Side-chain substitutions in a minibinder against a DUF6922 protein

The target was a DUF6922 domain-containing protein from Bacteroidota.

Target sequence: MFFWEFNYDRIDWMANASTVIQRVLERGSAKHWDELVRYYSKDTIINFLKERITFLPDECIDEASLFFNLNKEDMLCYKRKLSQKIPWL

Starting minibinder sequence: SREEAERDRREFLRFVAKELAVAVLKERLGLPDVEPLRAEVEADEAAGEYRVRIQLPGPPRPTTYDVLVRLEPDDDAPPGSPGPITFEVERRQ

Backbone model:
């Protein structure tokens, strides 16, 4: 049996929120999405989608766009995918 | 109803604790692409403490870790937001 203890860092609210939002949008059920909105508010989640979340699978981008009534062109993760493609796009 | 809402919130927080524990474990082990074989949560919701038992594939065989997650309030965050993660790993097998 091998034990180790990691030094605990305070993961700040912003980093925690970004991780939680991303994982719920990727892996959560419809009920989890509803609870996510109650937990952070719609406006907060939209701000994270615009400013902080750098990657989501294409299907999740489409679902988030519909659920939050948010243009994909305003989502950071979508804009990053476009910038990674051939520049003539 | 209030009972349904409270159950949904408890289930959501267990899901959140699981996802955070898995993410932290993978980062600390340097295994960002591994998918757990299973992850099970035992919660003390009154204390905001979650024990997440995570089984990762080997080689040579699957290894089980217990990750202790504690959610603390953060005055700069919306109510109920995850706070600092206390992370203790016990390698079981």
């Amino acid at each position: 049996m091998f034990f180790w203890e990691f030094n605990y860092d305070r993961i700040d609210w912003m980093a925690n929120a970004s991780t939680v939002i991303q994982r719920v949008l990727e892996r959560g059920s419809a009920k989890h999405w509803d609870e996510l909105v109650r937990y952070y508010s719609k406006d907060t989640i939209i701000n994270f989608l615009k400013e902080r979340i750098t990657f989501l699978p294409d299907e999740c981008i489409d679902e988030a766009s519909l659920f939050f009534n948010l243009n994909k062109e305003d989502m950071l993760c979508y804009k990053r995918k476009l910038s990674q493609k051939i520049p003539w796009l | 109803s209030r009972e349904e809402a409270e159950r949904d919130r408890r289930e959501f927080l267990r899901f959140v604790a699981k996802e955070l524990a898995v993410a932290v474990l993978k980062e600390r082990l340097g295994l960002p692409d591994v998918e757990p074989l299973r992850a099970e949560v035992e919660a003390d919701e009154a204390a905001g403490e979650y024990r997440v038992r995570i089984q990762l594939p080997g080689p040579p065989r699957p290894t089980t870790y217990d990750v202790l997650v504690r959610l603390e309030p953060d005055d700069d965050a919306p109510p109920g937001s995850p706070g600092p993660i206390t992370f203790e790993v016990e390698r079981r097998q």

Every structure described here, and every gain, loss or lack of change in binding, was computed rather than measured.

The first design changed the binder's L to I at position 29 and R to Q at position 91. Computed binding was essentially unchanged. L29 had only grazed target W4, and R91 target F2. Both new side chains packed against W4, and Q91 also hydrogen-bonded to it and rested on F2. These added contacts brought no evident benefit, so the starting sequence remained the template, the best design so far, on which substitutions were made.

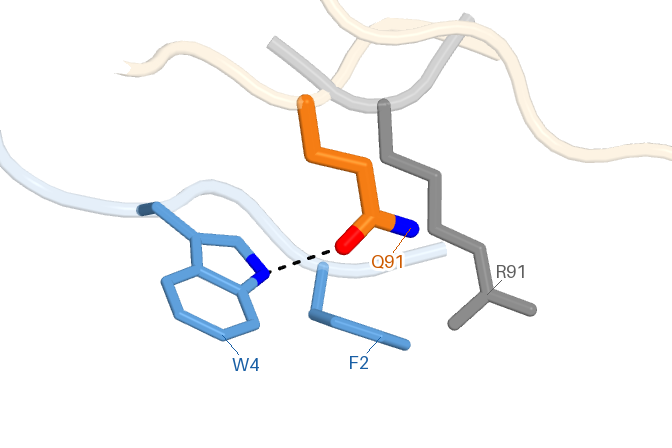
R to Q at position 91 beside target F2 and W4, with the old side chain in gray, the new one in orange and target residues in blue. Here and below, any dashes link polar atoms that lie close in one sampled model; the text counts only contacts that most of the models share.

The next design combined F to V at position 15 with A to P at position 77. Computed binding went down sharply. In the template, F15 on the binder's first helix lay against target V24, R27, G28 and H32, while A77 touched target W13. The variant could not be placed reliably on the target. Valine may have been too short to cover the same surface as phenylalanine, although the loop proline could also have contributed.

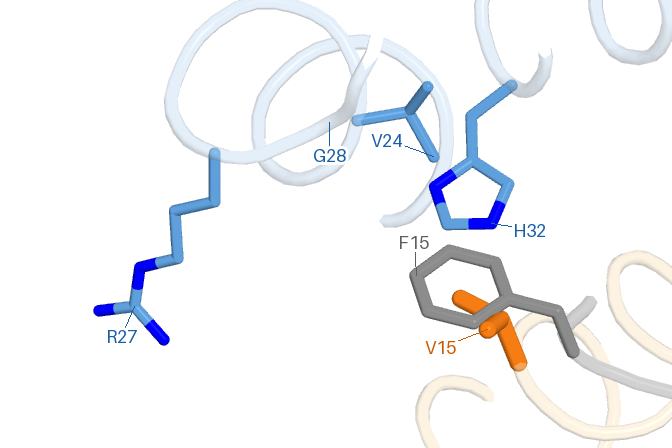
F to V at position 15, with target V24, R27, G28 and H32.

Substituting F to H at position 15 and G to V at position 80 was strongly disfavored by the calculation, and no dependable binding mode emerged. Histidine kept a flat ring, but a smaller and more polar one, plausibly a poor partner for target V24. Binder G80 had only brushed target Y39, yet replacing a glycine can restrict a loop, so either substitution might have been responsible.

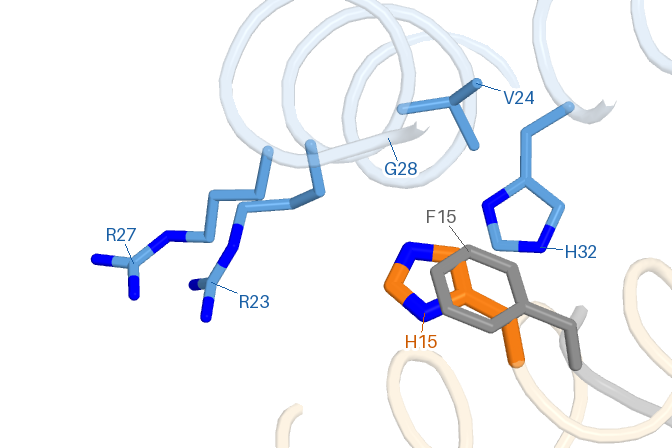
F to H at position 15, among target R23, V24, R27, G28 and H32.

A design with E to Q at position 11 and F to L at position 12 was predicted to bind far worse. Binder E11 had hydrogen-bonded to target H32, and F12 had nestled among target H32, E35, L36 and Y39. The new complex was too uncertain to assign contacts. Both substitutions were conservative, which suggested that the aromatic ring, the negative charge or both mattered here.

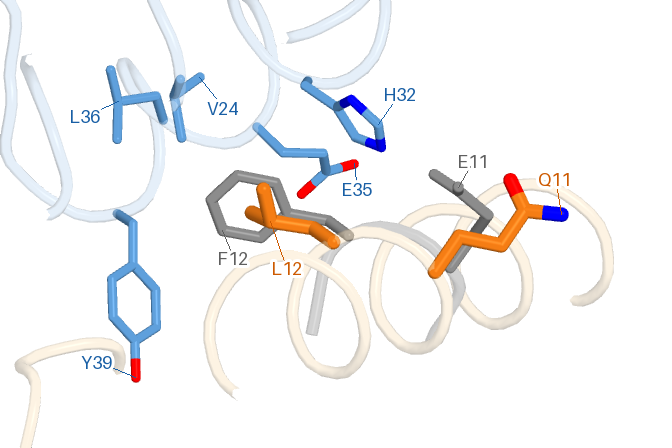
F to L at position 12 and E to Q at position 11, near target H32, E35, L36 and Y39.

With F to I at position 12 and I to E at position 85, computed binding fell steeply, and the binder had no well-defined placement. Isoleucine is hydrophobic, but its branched shape may not have filled the space left by the ring. The other substitution put a charge where binder I85 had lightly touched target D9, I11 and N16, possibly repelling D9.

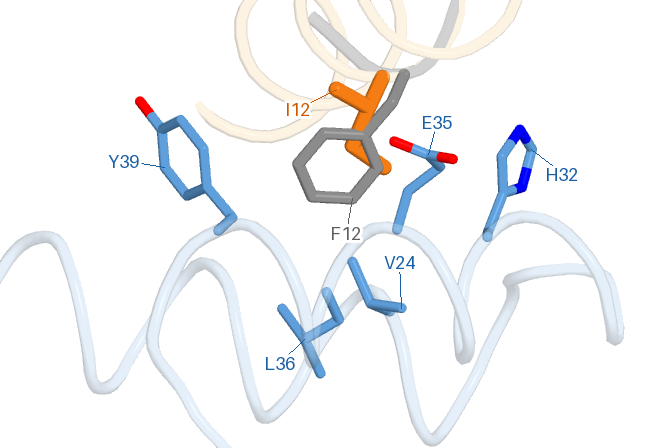
F to I at position 12, overlaid on the template's pose beside target H32, E35, L36 and Y39.

The pairing of L to G at position 13 with D to E at position 74 was computed to be unfavorable. Binder E74 gained a salt bridge to target R10, but G13 lost the packing of L13 on target Y39. Binder E11 also let go of target H32, and binder R9 approached the like-charged target R38. These costs, perhaps with glycine's tendency to destabilize helices, apparently outweighed the new ion pair.

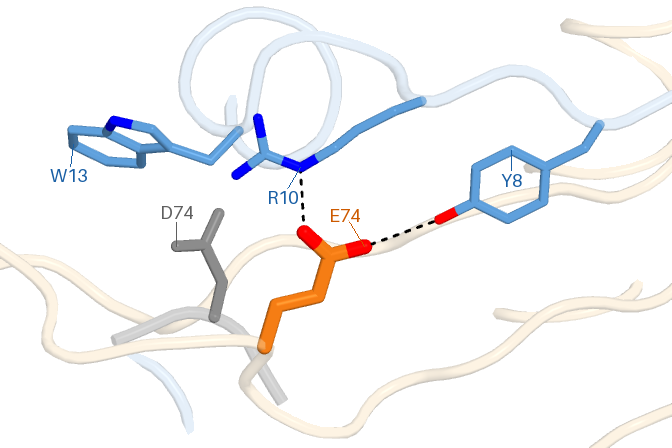
D to E at position 74, with target Y8, R10 and W13.

Changing E to R at position 19 and R to P at position 92 made computed binding go down. Binder E19 had formed salt bridges with target R23 and R27. R19 still lay against R23, but lost both bridges and brought a positive charge close to R27. Charge reversal was the likelier cause, since position 92 made no lasting contact in either form, though proline could have disturbed its strand.

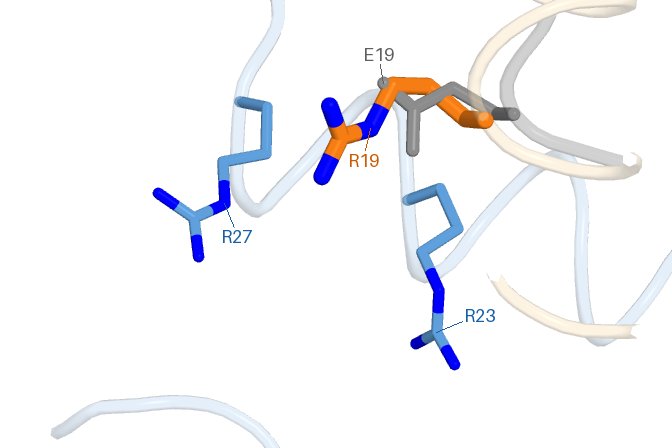
E to R at position 19, facing target R23 and R27.

Another design carried F to W at position 12 and F to M at position 15. It was predicted to bind much worse. The two phenylalanines had shared target H32 and covered adjoining surfaces, and without them no credible complex was obtained. Tryptophan may have been too bulky, or methionine too flexible, but this design could not separate the effects.

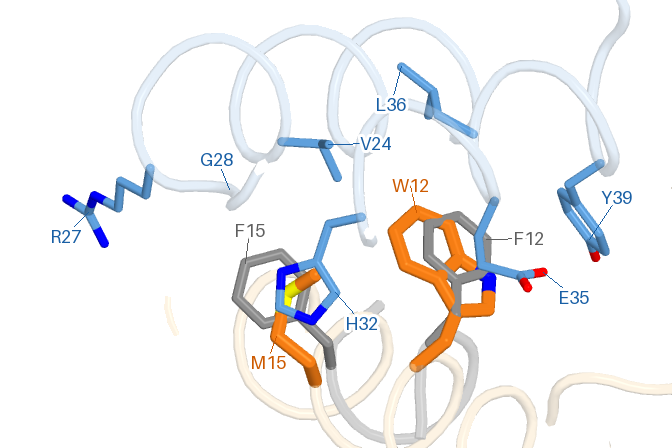
F to W at position 12 and F to M at position 15, with target V24, R27, H32, L36 and Y39.

The calculation was next applied to R to L at position 9 and V to E at position 16, and it strongly disfavored the pair. Binder R9 had made only glancing contact with target E35, whereas V16 had packed against target V20. The variant's placement was unresolved. Burying a carboxylate against a nonpolar side chain is costly, making E16 the more plausible cause.

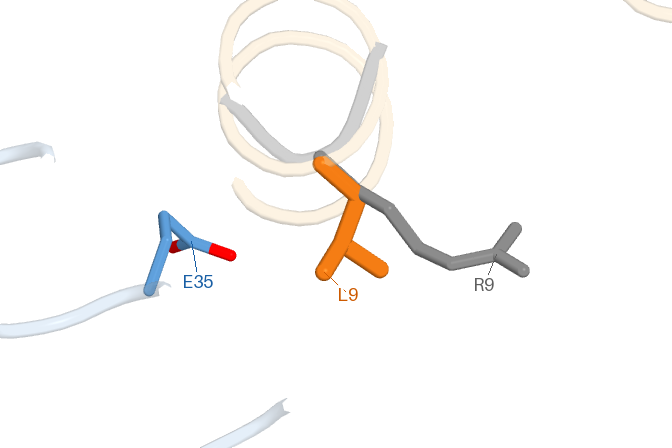
R to L at position 9, overlaid on the template's pose near target E35.

A design joining F to M at position 15 with S to L at position 81 was predicted to bind worse. M15 retained the contacts with target V24, R27, G28 and H32, and L81 settled against target W13, but binder E11 lost its hydrogen bond to H32. Methionine could therefore occupy this site, if perhaps less well than phenylalanine. This suggested that W12 had contributed to the larger loss seen earlier with M15.

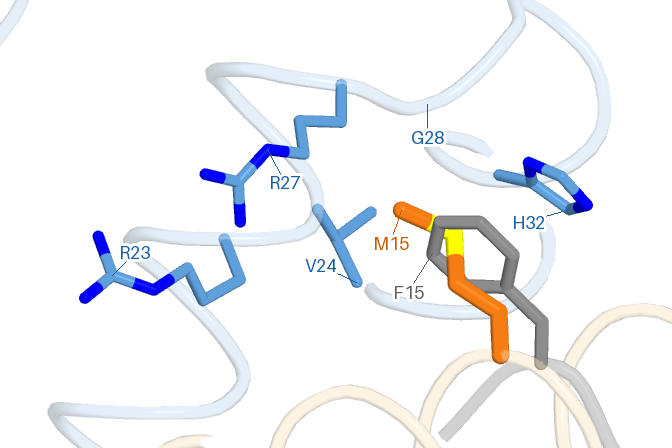
F to M at position 15, among target R23, V24, R27, G28 and H32.

Introducing F to N at position 12 and P to W at position 79 was computed to be highly unfavorable, and left no trustworthy arrangement of the two proteins. A small polar amide was probably a poor replacement for the ring against target L36 and Y39. Binder P79 had made no consistent contact, and the effect of tryptophan there remained unknown.

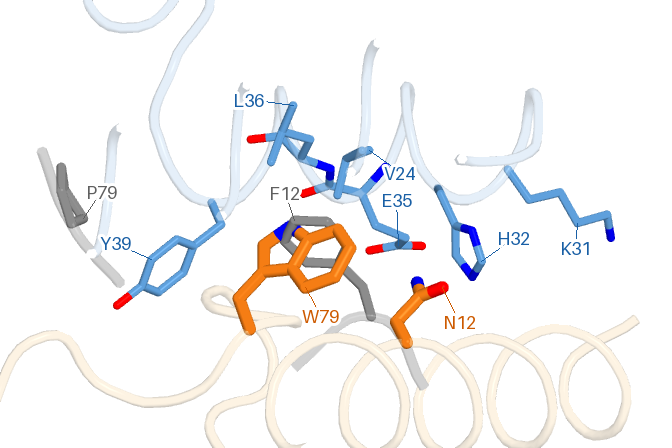
F to N at position 12 and P to W at position 79, with target H32, E35, L36 and Y39.

The next design changed E to S at position 88 and R to I at position 91. Computed binding went up. Whereas R91 had skimmed target F2, I91 packed against target W4, a reasonable match of nonpolar surfaces. Position 88 stayed in marginal contact with target Y8, while binder I85 gained packing on target Y39 and binder F87 on target N16. Q91 had also reached W4 without a net gain, so that contact alone seemed an insufficient explanation. Both substitutions were carried into the new template.

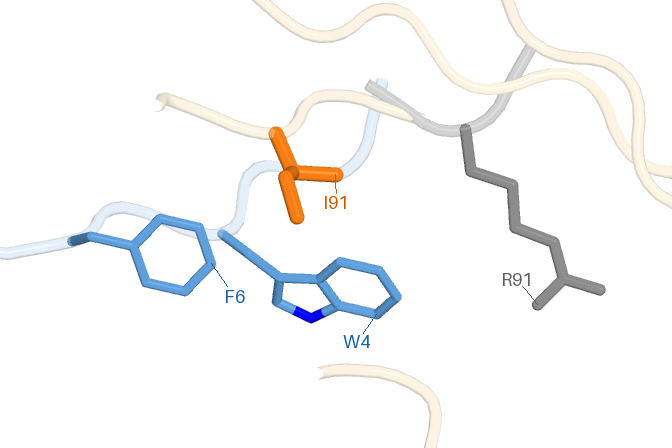
R to I at position 91 near target W4 and F6, with the previous binder overlaid on the new pose.

Substituting P to W at position 82 and Q to F at position 93 left computed binding about the same. The binder shifted, with position 82 trading target W13 for Y39 and position 93 losing its contact with target F2. The larger aromatic side chains appeared to rearrange the interface without improving it, and neither was kept.

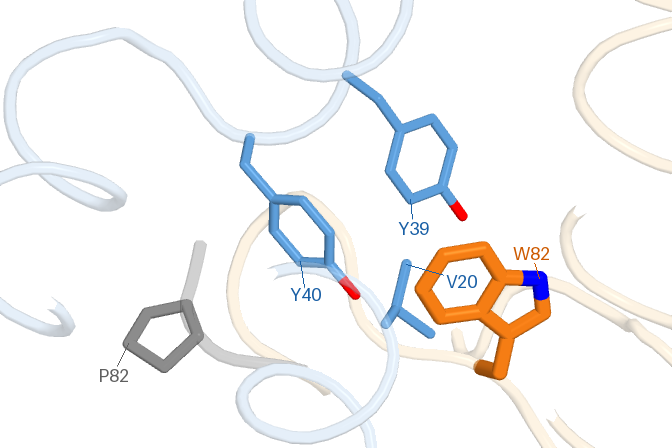
P to W at position 82 near target V20, Y39 and Y40, with the previous binder overlaid on the new pose.

The combination of F to K at position 12 and F to M at position 15 was heavily disfavored by the calculation. Template F12 had contacted target V24, H32, E35, L36 and Y39, and the variant found no convincing fit. Because M15 had been accommodated once before, a charged lysine in this largely nonpolar site was the stronger suspect, even with target E35 nearby.

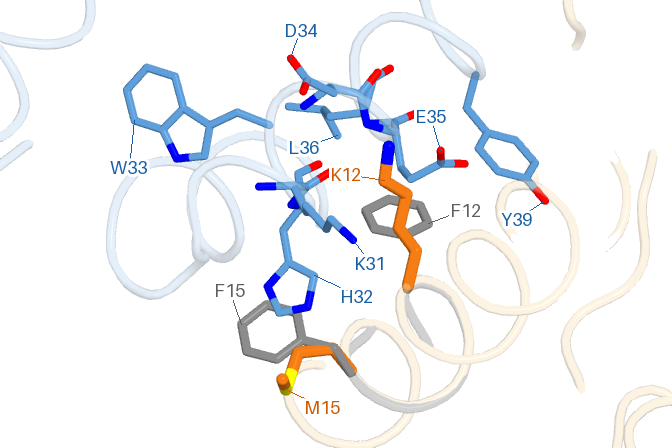
F to K at position 12 and F to M at position 15, overlaid on the template's pose near target H32, E35, L36 and Y39.

A design with L to V at position 20 and V to E at position 22 was predicted to bind better. Shortening binder L20 gave up most of its packing on target T19 and V20. However, E22 formed a salt bridge with target R23, which V22 had scarcely reached. That attraction plausibly outweighed both the lost packing and the approach of binder D33 to the like-charged target E26, although neither substitution was tested alone. This design became the template.

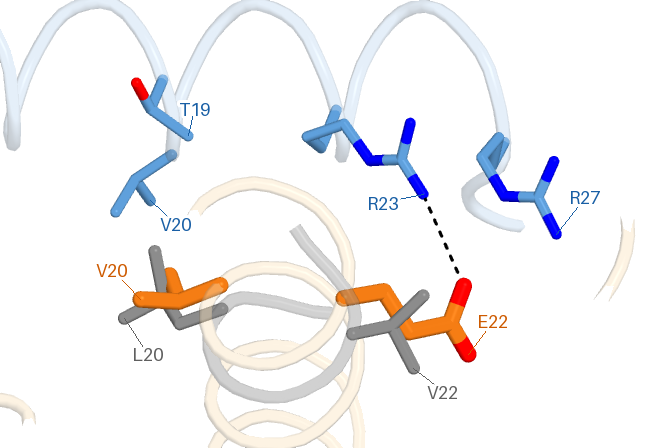
L to V at position 20 and V to E at position 22, with target T19, V20, R23 and R27.

Changing R to N at position 9 and K to R at position 26 was favored by the calculation. R9 had loosely touched target E35, R38 and Y39, whereas N9 hydrogen-bonded to E35 and Y39. A neutral amide probably also relieved repulsion from R38. The contacts of R26 offered no obvious advantage, since it lay near target R23, as K26 had, and now near target R27 too. Meanwhile, binder E22 gained a salt bridge to R27 and binder E35 lost one. Both substitutions entered the template.

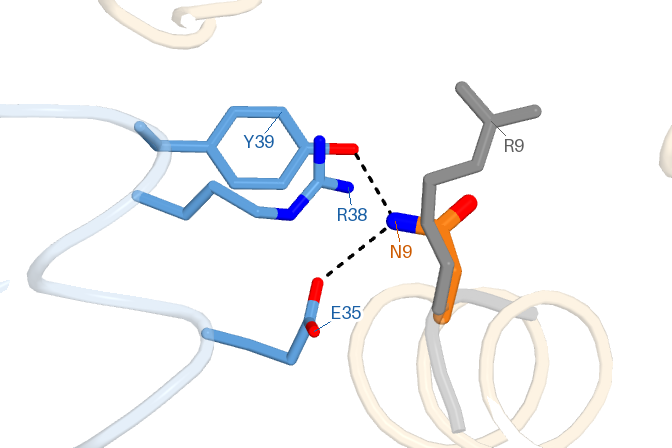
R to N at position 9, beside target E35, R38 and Y39.

With N to V at position 9 and G to A at position 83, computed binding went down. Valine could not make the hydrogen bonds of N9 to target E35 and Y39, while position 83 remained at the fringe of Y39. The binder also shifted, and its D33 lost salt bridges to target R23 and R27. The result was consistent with a useful polar role for N9, though A83 might have contributed to the shift.

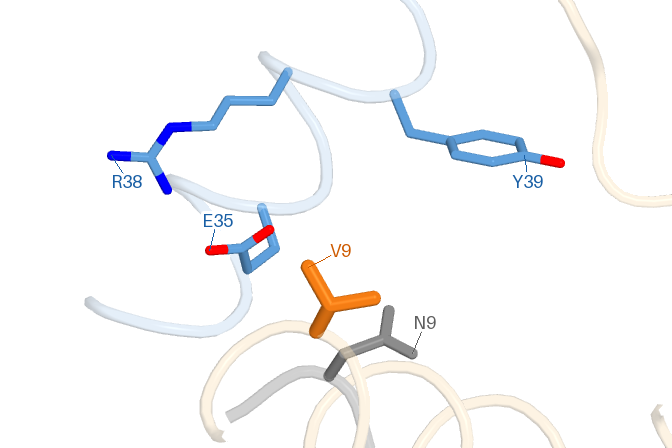
N to V at position 9, beside target E35, R38 and Y39.

A design pairing F to G at position 15 with F to L at position 87 was predicted to bind far worse. Glycine removed the whole side chain that had covered target V24, R27, G28 and H32, and leucine replaced the ring lying on target N16 and V20. No reliable complex remained, probably because of lost packing and perhaps a less stable helix.

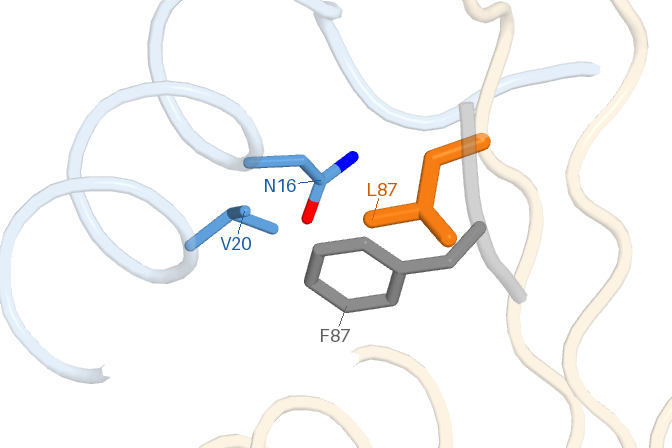
F to L at position 87, with target N16 and V20.

The best design overall carried R to N at position 9, L to V at position 20, V to E at position 22, K to R at position 26, E to S at position 88 and R to I at position 91. It was predicted to bind far better than the starting design, and its interface was modelled with confidence.

Its sequence was: SREEAERDNREFLRFVAKEVAEAVLRERLGLPDVEPLRAEVEADEAAGEYRVRIQLPGPPRPTTYDVLVRLEPDDDAPPGSPGPITFSVEIRQ

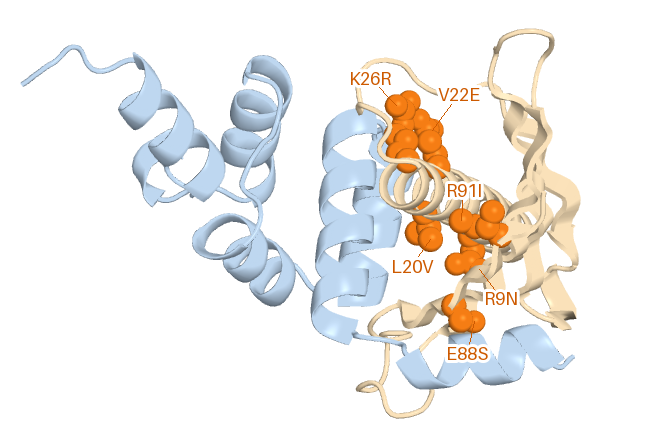
The whole final complex, with the target in pale blue, the binder in pale orange and side chains that differ from the start as orange spheres.

For this target, the predictions favored a binder helix with a nonpolar center: F12 against target V24, H32, E35, L36 and Y39, F15 against target V24, R27, G28 and H32, and V16 against target V20. Around it they favored acidic side chains at binder positions 19, 22 and 33, facing target R23 and R27, and a neutral hydrogen-bonding residue at position 9, facing target E35 and Y39. In the best model, binder D8 also paired with target K31, while binder P82, P84, I85 and F87 extended the packing across target W13, N16, V20, Y39 and Y40. S88 and I91 were favored as a pair, although packing by I91 was not evident in that model.

The changes to avoid, according to the calculations, were chiefly replacements of F12 or F15, since every design lacking either was predicted to bind worse, usually by a wide margin. Glycine at position 13, an acid at position 16, a positive charge at position 19 and valine at position 9 also appeared in disfavored designs. Because substitutions always came in pairs, each of these single-position preferences remained an inference.